The surface this nanobody covered was a patch of strands and loops, with a little helix at one edge, on a ubiquitin-like domain-containing protein from Oscillospiraceae. Every structure and outcome here is a computational prediction, and nothing was measured in an assay.

Target sequence: MVISMKKISVAVTVPALGNIYDFIVPDSLSVAHVQQLMARILCSEYGVQQGAEELSLFDKADGTVLRQECSFRQLGITDGAQLVLM

Starting nanobody: QVQLQESGGGLVQPGGSLRLSCAASGRTSSTYSDSWFRQAPGKEREFVATAKVRNGATFYADSVQGRFTVSRDNAKNTVYLQMNSLKPEDTAVYYCAIIIRLSPRSYEQYWGQGTQVTVSS

Structure prediction before any mutation:
């Protein structure tokens, strides 16, 4: 049995764009991988030019930066989490 | 190796303003983000505000959004928290914290000792 990918919904504030975006992401992907996907989606769907390599995800509740090598699952990030991409 | 010292706390009436300062010294050249936290008596420490150093981006806890502003003076290596429209529920010890990036995947957090803010008639 292949370990199934659990997906979670996260609300991501992007201060540079002045908006909050909902993303559905597998919780097994690394933060680094998720940041790249988010940057690509924002560019392709909203026409926004973001320097993806300079972006970071923060946990909005405690103000801490998410470690890039960890997955959301490893960090305990669950469905409905509020994050900041900046 | 990094030391943080908060100042600017005090007693203020509701509706008033205060500006907190956080002076950083030591190996601070790779500072990644600056944050403020607060802790009221008998409560857990809560997040207040964060600023990312490289691009100046900021975000705030919902309870202070629109009333508090975080800023940085890079020349003085000092972080500020401007607190306006203060309420009694803002009464707390305020702590600054910084995150130092040691490597692309390694971060370390340092804390100040705190400064008391009391909002009371």
């Amino acid at each position: 049995m292949v370990i199934s990918m659990k997906k979670i919904s996260v609300a991501v504030t992007v201060p540079a764009l002045g908006n909050i975006y909902d993303f559905i992401v597998p919780d097994s992907l690394s933060v680094a991988h998720v940041q790249q996907l988010m940057a690509r989606i924002l560019c392709s769907e909203y026409g926004v030019q973001q320097g993806a390599e300079e972006l970071s995800l923060f946990d909005k509740a405690d103000g801490t930066v998410l470690r890039q090598e960890c997955s959301f699952r490893q960090l305990g990030i669950t469905d409905g989490a509020q994050l900041v991409l900046m | 190796q990094v030391q943080l010292q908060e100042s600017g706390g005090g007693l203020v009436q509701p509706g008033g303003s205060l500006r907190l300062s956080c002076a950083a010294s030591g190996r601070t050249s790779s500072t990644y983000s600056d944050s403020w936290f607060r802790q009221a008596p008998g409560k857990e420490r809560e997040f207040v505000a964060t600023a990312k150093v490289r691009n100046g981006a900021t975000f705030y806890a919902d309870s202070v959004q629109g009333r508090f502003t975080v800023s940085r003076d890079n020349a003085k290596n000092t972080v500020y928290l401007q607190m306006n429209s203060l309420k009694p529920e803002d009464t707390a010890v305020y702590y600054c914290a910084i995150i130092i990036r040691l490597s692309p995947r390694s971060y370390e957090q340092y804390w100040g000792q705190g400064t008391q803010v009391t909002v009371s008639s």

Residues are numbered sequentially along each chain, without an antibody scheme. The target offered greasy side chains at F58, V65, V84 and M86, with charged E54 and K60 nearby. Each step made substitutions in the template, the best binder so far.

The first step combined A51->V, F59->Y and R105->Y. The binder's A51 had no steady contact, its F59 rested against target F58, K60, G63, V84 and M86, and its R105 lay on target E69. With these substitutions, predicted affinity fell sharply. No reliable pose emerged, leaving the cause unclear.

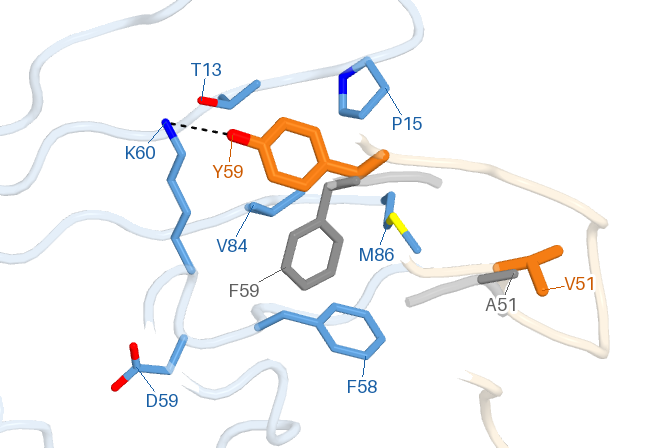
F59->Y and A51->V near target P15, F58, K60, V84 and M86, with old side chains gray, new ones orange and target residues blue. These views use one predicted model apiece and draw its polar contacts as dashes; the discussion ignores those that don't recur across predictions.

F59->Y was then paired with A51->P and P104->L, both at positions without steady target contact. This variant was predicted to engage the target far less strongly than the template, again without a dependable pose. The shared tyrosine may have pushed a hydroxyl into a greasy site, but it was never tested alone.

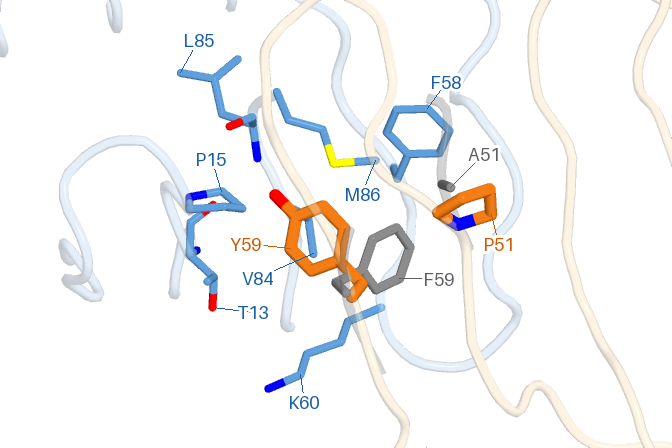
F59->Y and A51->P laid onto the earlier pose, near target F58, K60, V84 and M86.

Next came S33->A, A57->Y and Q109->K. The binder's S33 grazed target F58, A57 sat against target M86, and Q109 had no steady partner. Honestly, this mutant looked like an improvement in the predictions, and it became the template. Y57 spanned target P15, A16 and M86, while A33 and K109 only brushed the target. The ring's wider coverage was a plausible reason, though all three changed together.

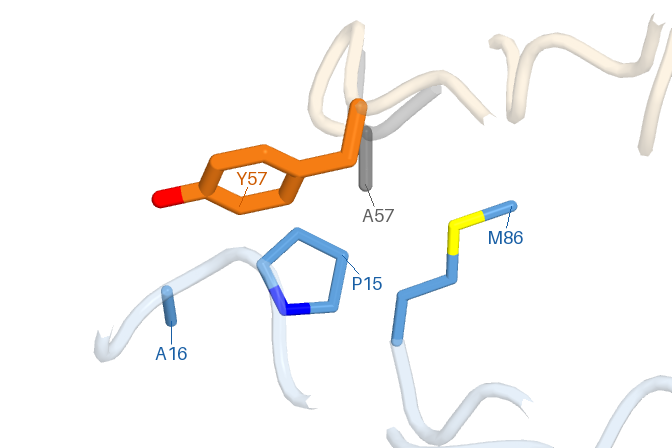
A57->Y beside target P15, A16 and M86.

Y32->H, A33->L, T50->Q and F59->E followed. The binder's Y32 hydrogen-bonded to target S56 and touched V65, while T50 bonded to the backbone of target G63. T50, F59 and, lightly, A33 all met target F58. The set's computed standing was far below the template, with no trustworthy pose. Burying glutamate among hydrophobic residues could have been costly.

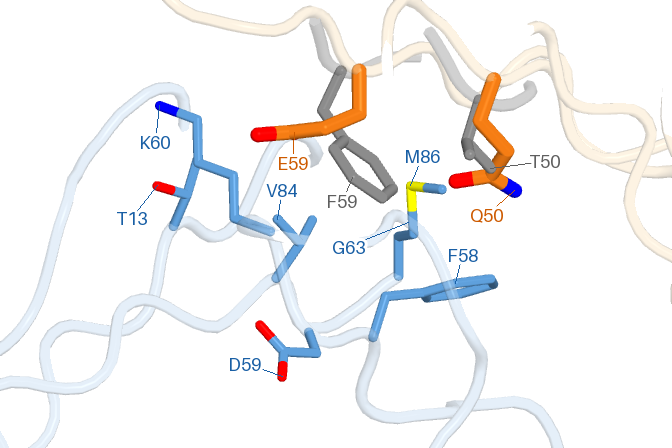
F59->E and T50->Q laid onto the earlier pose, near target F58, G63, V84 and M86.

Another step tried R54->K, Y57->E and Y107->F. The binder's R54 now only skimmed target E54, Y57 covered its three partners, and Y107 leaned on target V65. Of the two designs, the better predicted binder was the template. K54 gained a salt bridge to target E54, E57 added a hydrogen bond to the target's A16 backbone, and F107 stayed on V65. Those gains apparently did not offset losing the ring at 57 or the binder's T50 hydrogen bond.

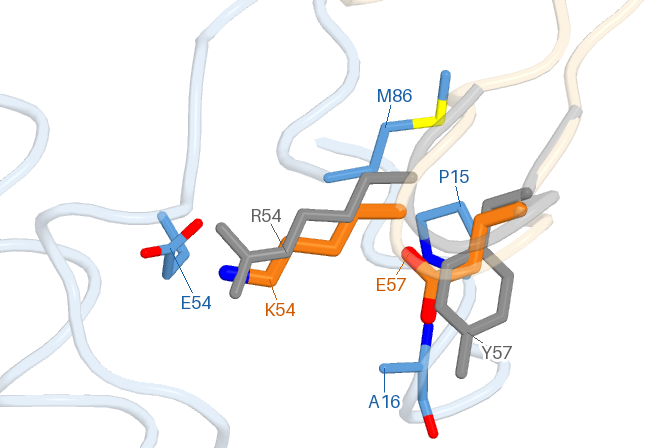
Y57->E and R54->K with target P15, A16, E54 and M86.

Y57->T, on its own, replaced the ring lying across target P15, A16 and M86. With threonine there, predicted affinity decreased. The shorter side chain no longer reached target A16, and the binder's T50 hydrogen bond disappeared. Tyrosine's broad face probably suited this patch better.

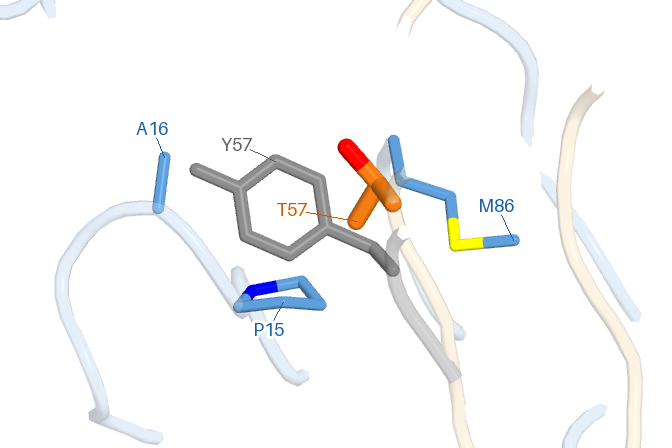
Y57->T beside target P15, A16 and M86.

Y32->L, also alone, exchanged the residue that bonded to target S56 and rested on V65. The variant engaged the target more strongly in the model and became the template. Leucine kept only the V65 contact and the binder's T50 loosened, while its R101 gained a salt bridge to target E54. A compact hydrophobe may have fitted better, making the hydrogen bond expendable.

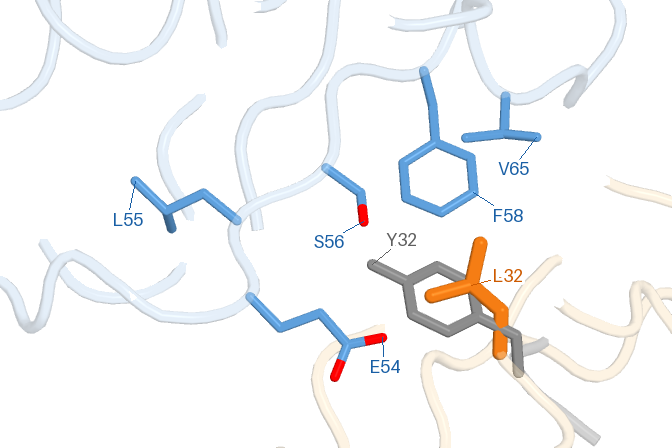
Y32->L among target E54, S56, F58 and V65.

Then came S30->N, D34->M, R54->S and R105->G. The binder's S30 and D34 had no steady contacts, R54 grazed target E53, and R105 lay on target E69. This mutant looked like a predicted improvement, and all four substitutions were carried forward. N30, M34 and S54 had no steady partners, but G105 made a backbone-to-backbone hydrogen bond with target Q68, and the binder's Y60 backbone bonded to target K60. Glycine may have let CDR3 settle closer, though its share was not isolated.

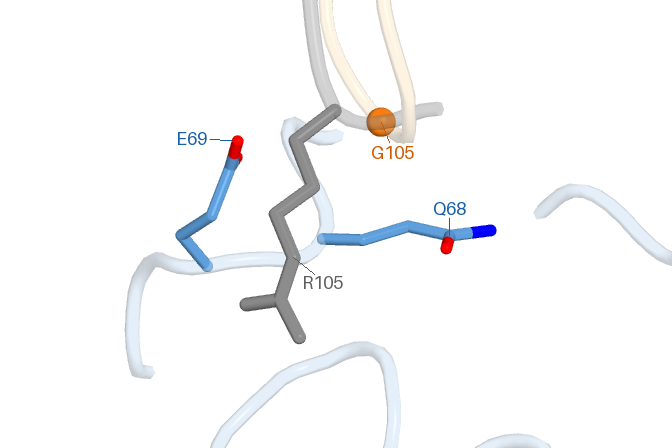
R105->G beside target Q68 and E69.

L32->R, I99->F, R101->K and G105->K came next. The binder's L32 and, faintly, I99 touched target V65, R101 paired with target E54, and G105 bonded to target Q68. As computed, the set badly underperformed the template. R32 and K101 both bridged to target E54, F99 met target T64 and V65, and K105 lay along target Q68 and E69. Losing leucine's packing and the backbone bonds from binder positions 60 and 105 probably outweighed these contacts.

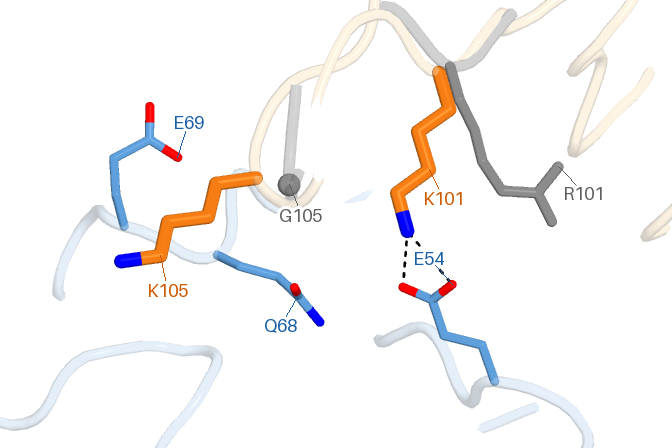
G105->K and R101->K with target E54, Q68 and E69.

Y57->P, T58->H and F59->K rewrote a stretch of CDR2 where both rings pressed on target M86 and its neighbors, and T58 brushed target P15 and M86. Between variant and template, the predictions favored the template by far. No credible pose was found, perhaps because both rings had gone at once.

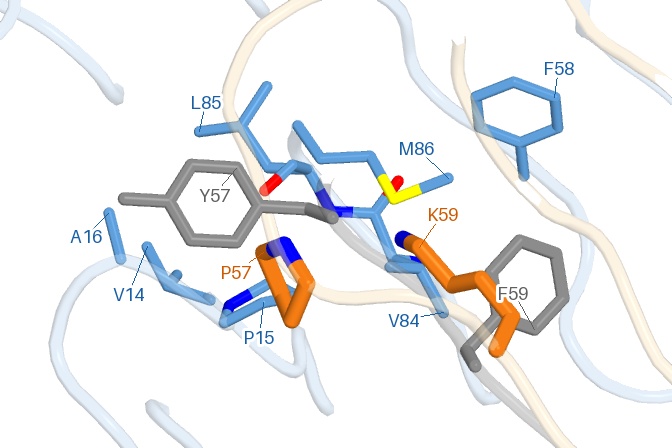
F59->K and Y57->P laid onto the earlier pose, near target P15, A16, F58, V84 and M86.

R101->Q altered just the arginine paired with target E54. With this substitution, predicted affinity stayed about level, and the template kept its arginine. Glutamine found no steady partner, while the binder's I99 settled onto target V65. Either the salt bridge was worth little or the new packing compensated.

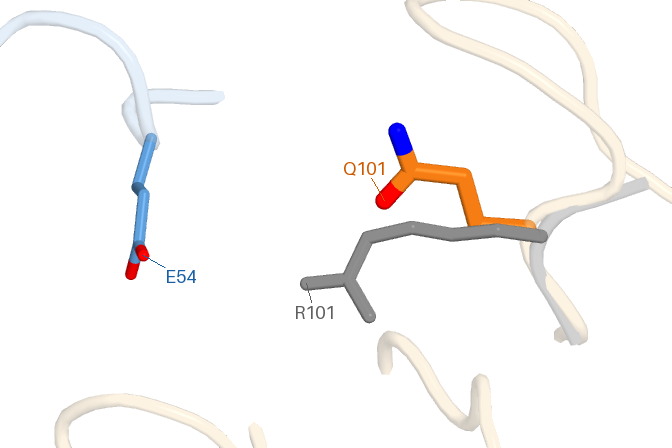
R101->Q near target E54.

L32->K changed only the leucine on target V65. This variant was modelled to bind far less strongly than the template. Lysine gained a salt bridge to target E54 and a hydrogen bond to S56, but left V65, and the binder's K52 and Y60 each lost a hydrogen bond. The site seemed to value leucine's fit above extra polar contacts.

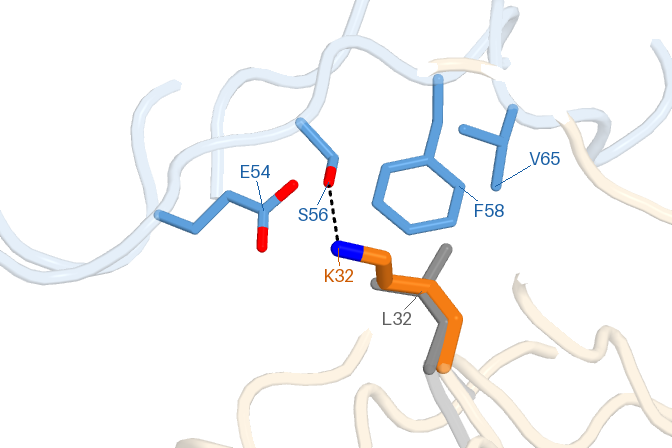
L32->K among target E54, S56, F58 and V65.

T50->Y, P104->S and G105->A followed. The binder's T50 now barely reached target F58 and M86, P104 had no steady contact, and G105 bonded to target Q68. Frankly, the mutant looked like a big step backward in the predictions. Without a reliable pose, crowding at 50 or lost flexibility at 105 remained guesses.

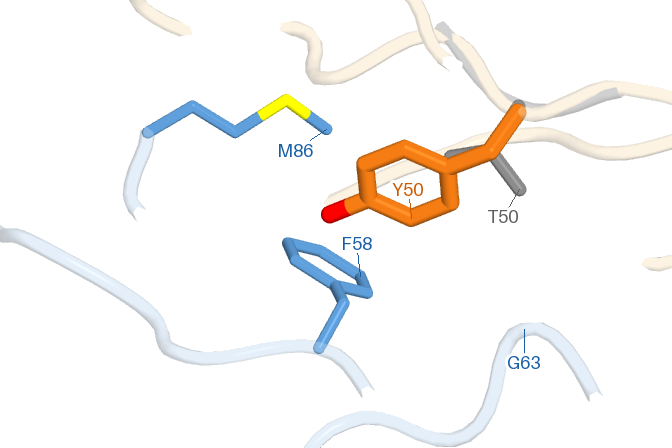
T50->Y laid onto the earlier pose, near target F58, G63 and M86.

Y57->L, T58->M and G105->V changed the ring on target P15, A16 and M86, its lightly touching neighbor, and the glycine bonded to target Q68. This set's predicted standing was below the template. L57 and M58 kept the same partners, while V105 traded its bond for contact with target E69. That loss, along with the binder's Y60 backbone bond, may explain the drop.

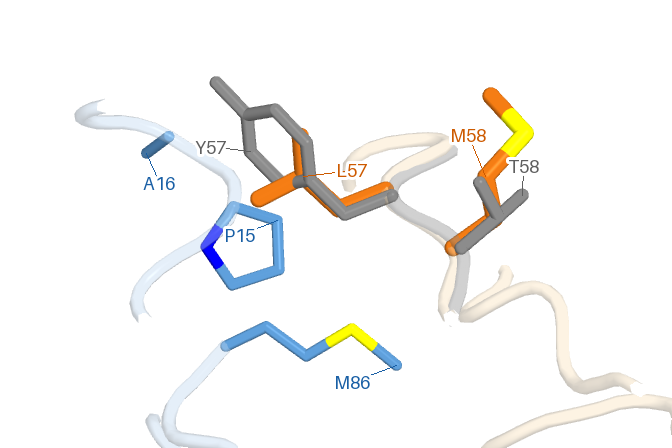
Y57->L and T58->M beside target P15, A16 and M86.

L32->I, A33->S, Y57->R and K109->Q were tried together. The binder's L32 sat on target V65, A33 now packed against target F58, Y57 held its usual patch, and K109 had no steady partner. Of the two designs, the template was by far the better predicted binder. The variant adopted a different pose, with none of the new residues in steady contact, possibly because several hydrophobic contacts were disturbed together.

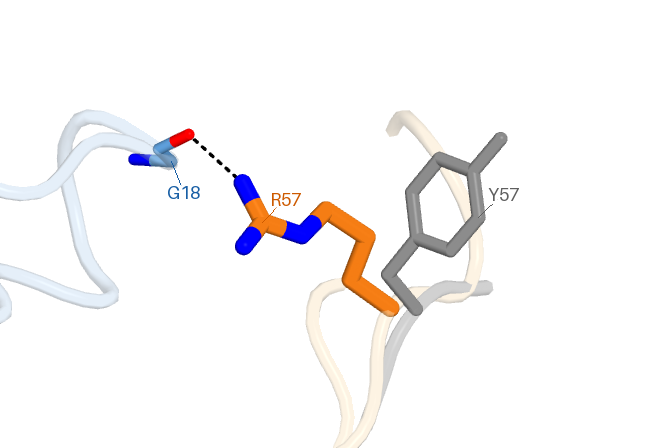
Y57->R near target G18, with the old binder laid onto the new pose.

Another combination was L32->I, Y57->W, F59->M and R101->Q, replacing the binder's three hydrophobic contacts centered on target V65, P15 and F58, plus its bridge to E54. With these changes, expected affinity dropped steeply. W57 kept tyrosine's partners, but I32 left target V65, M59 missed target K60, and Q101 had no steady contact. The binder's K52 and Y60 also each lost a hydrogen bond. Since R101->Q alone was neutral, shape at the other positions probably mattered.

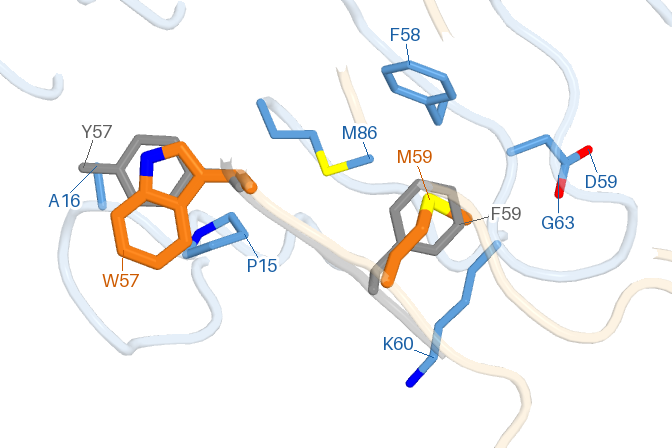
F59->M and Y57->W with target P15, A16, F58, K60 and M86.

L32->I, Y57->M, F59->E and R101->L altered those same four contacts. This variant was predicted to engage the target far more weakly than the template, and gave no convincing pose. Glutamate again seemed a poor match for the greasy site, though it never appeared alone.

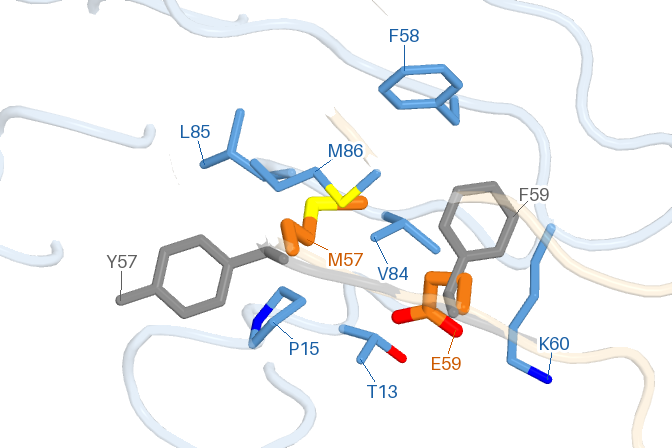
F59->E and Y57->M laid onto the earlier pose, near target P15, F58, K60, V84 and M86.

The best design overall carried S30->N, Y32->L, S33->A, D34->M, R54->S, A57->Y, R105->G and Q109->K. It was predicted to bind far better than the start, with a confidently modelled interface.

Final nanobody: QVQLQESGGGLVQPGGSLRLSCAASGRTSNTLAMSWFRQAPGKEREFVATAKVSNGYTFYADSVQGRFTVSRDNAKNTVYLQMNSLKPEDTAVYYCAIIIRLSPGSYEKYWGQGTQVTVSS

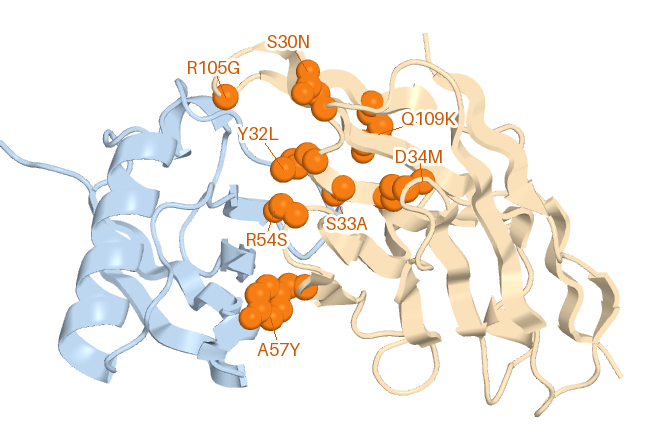
The final complex, with the target pale blue, the binder pale orange and side chains that differ from the start as orange spheres.

For this target, the predictions favored well-fitted hydrophobic side chains: binder L32 on target V65, binder Y57 across target P15, A16 and M86, and binder F59 against target F58, V84 and M86. Single substitutions supported the first two, while every variant that replaced F59 fared far worse but carried other changes. Binder A33 on target F58, F47 on target D62 and G63, and Y107 on target V65 completed the packing.

Around that core, the favored design used binder K52 to hydrogen-bond with target E54, S56 and M86, binder D62 and the Y60 backbone to hold target K60, and glycine at 105 to meet the target's Q68 backbone. The salt bridge from binder R101 appeared optional. The predictions argued against a positive charge at 32 or a small residue at 57 and, more tentatively, against isoleucine at 32, charge at 57 or 59, or anything larger than glycine at 105.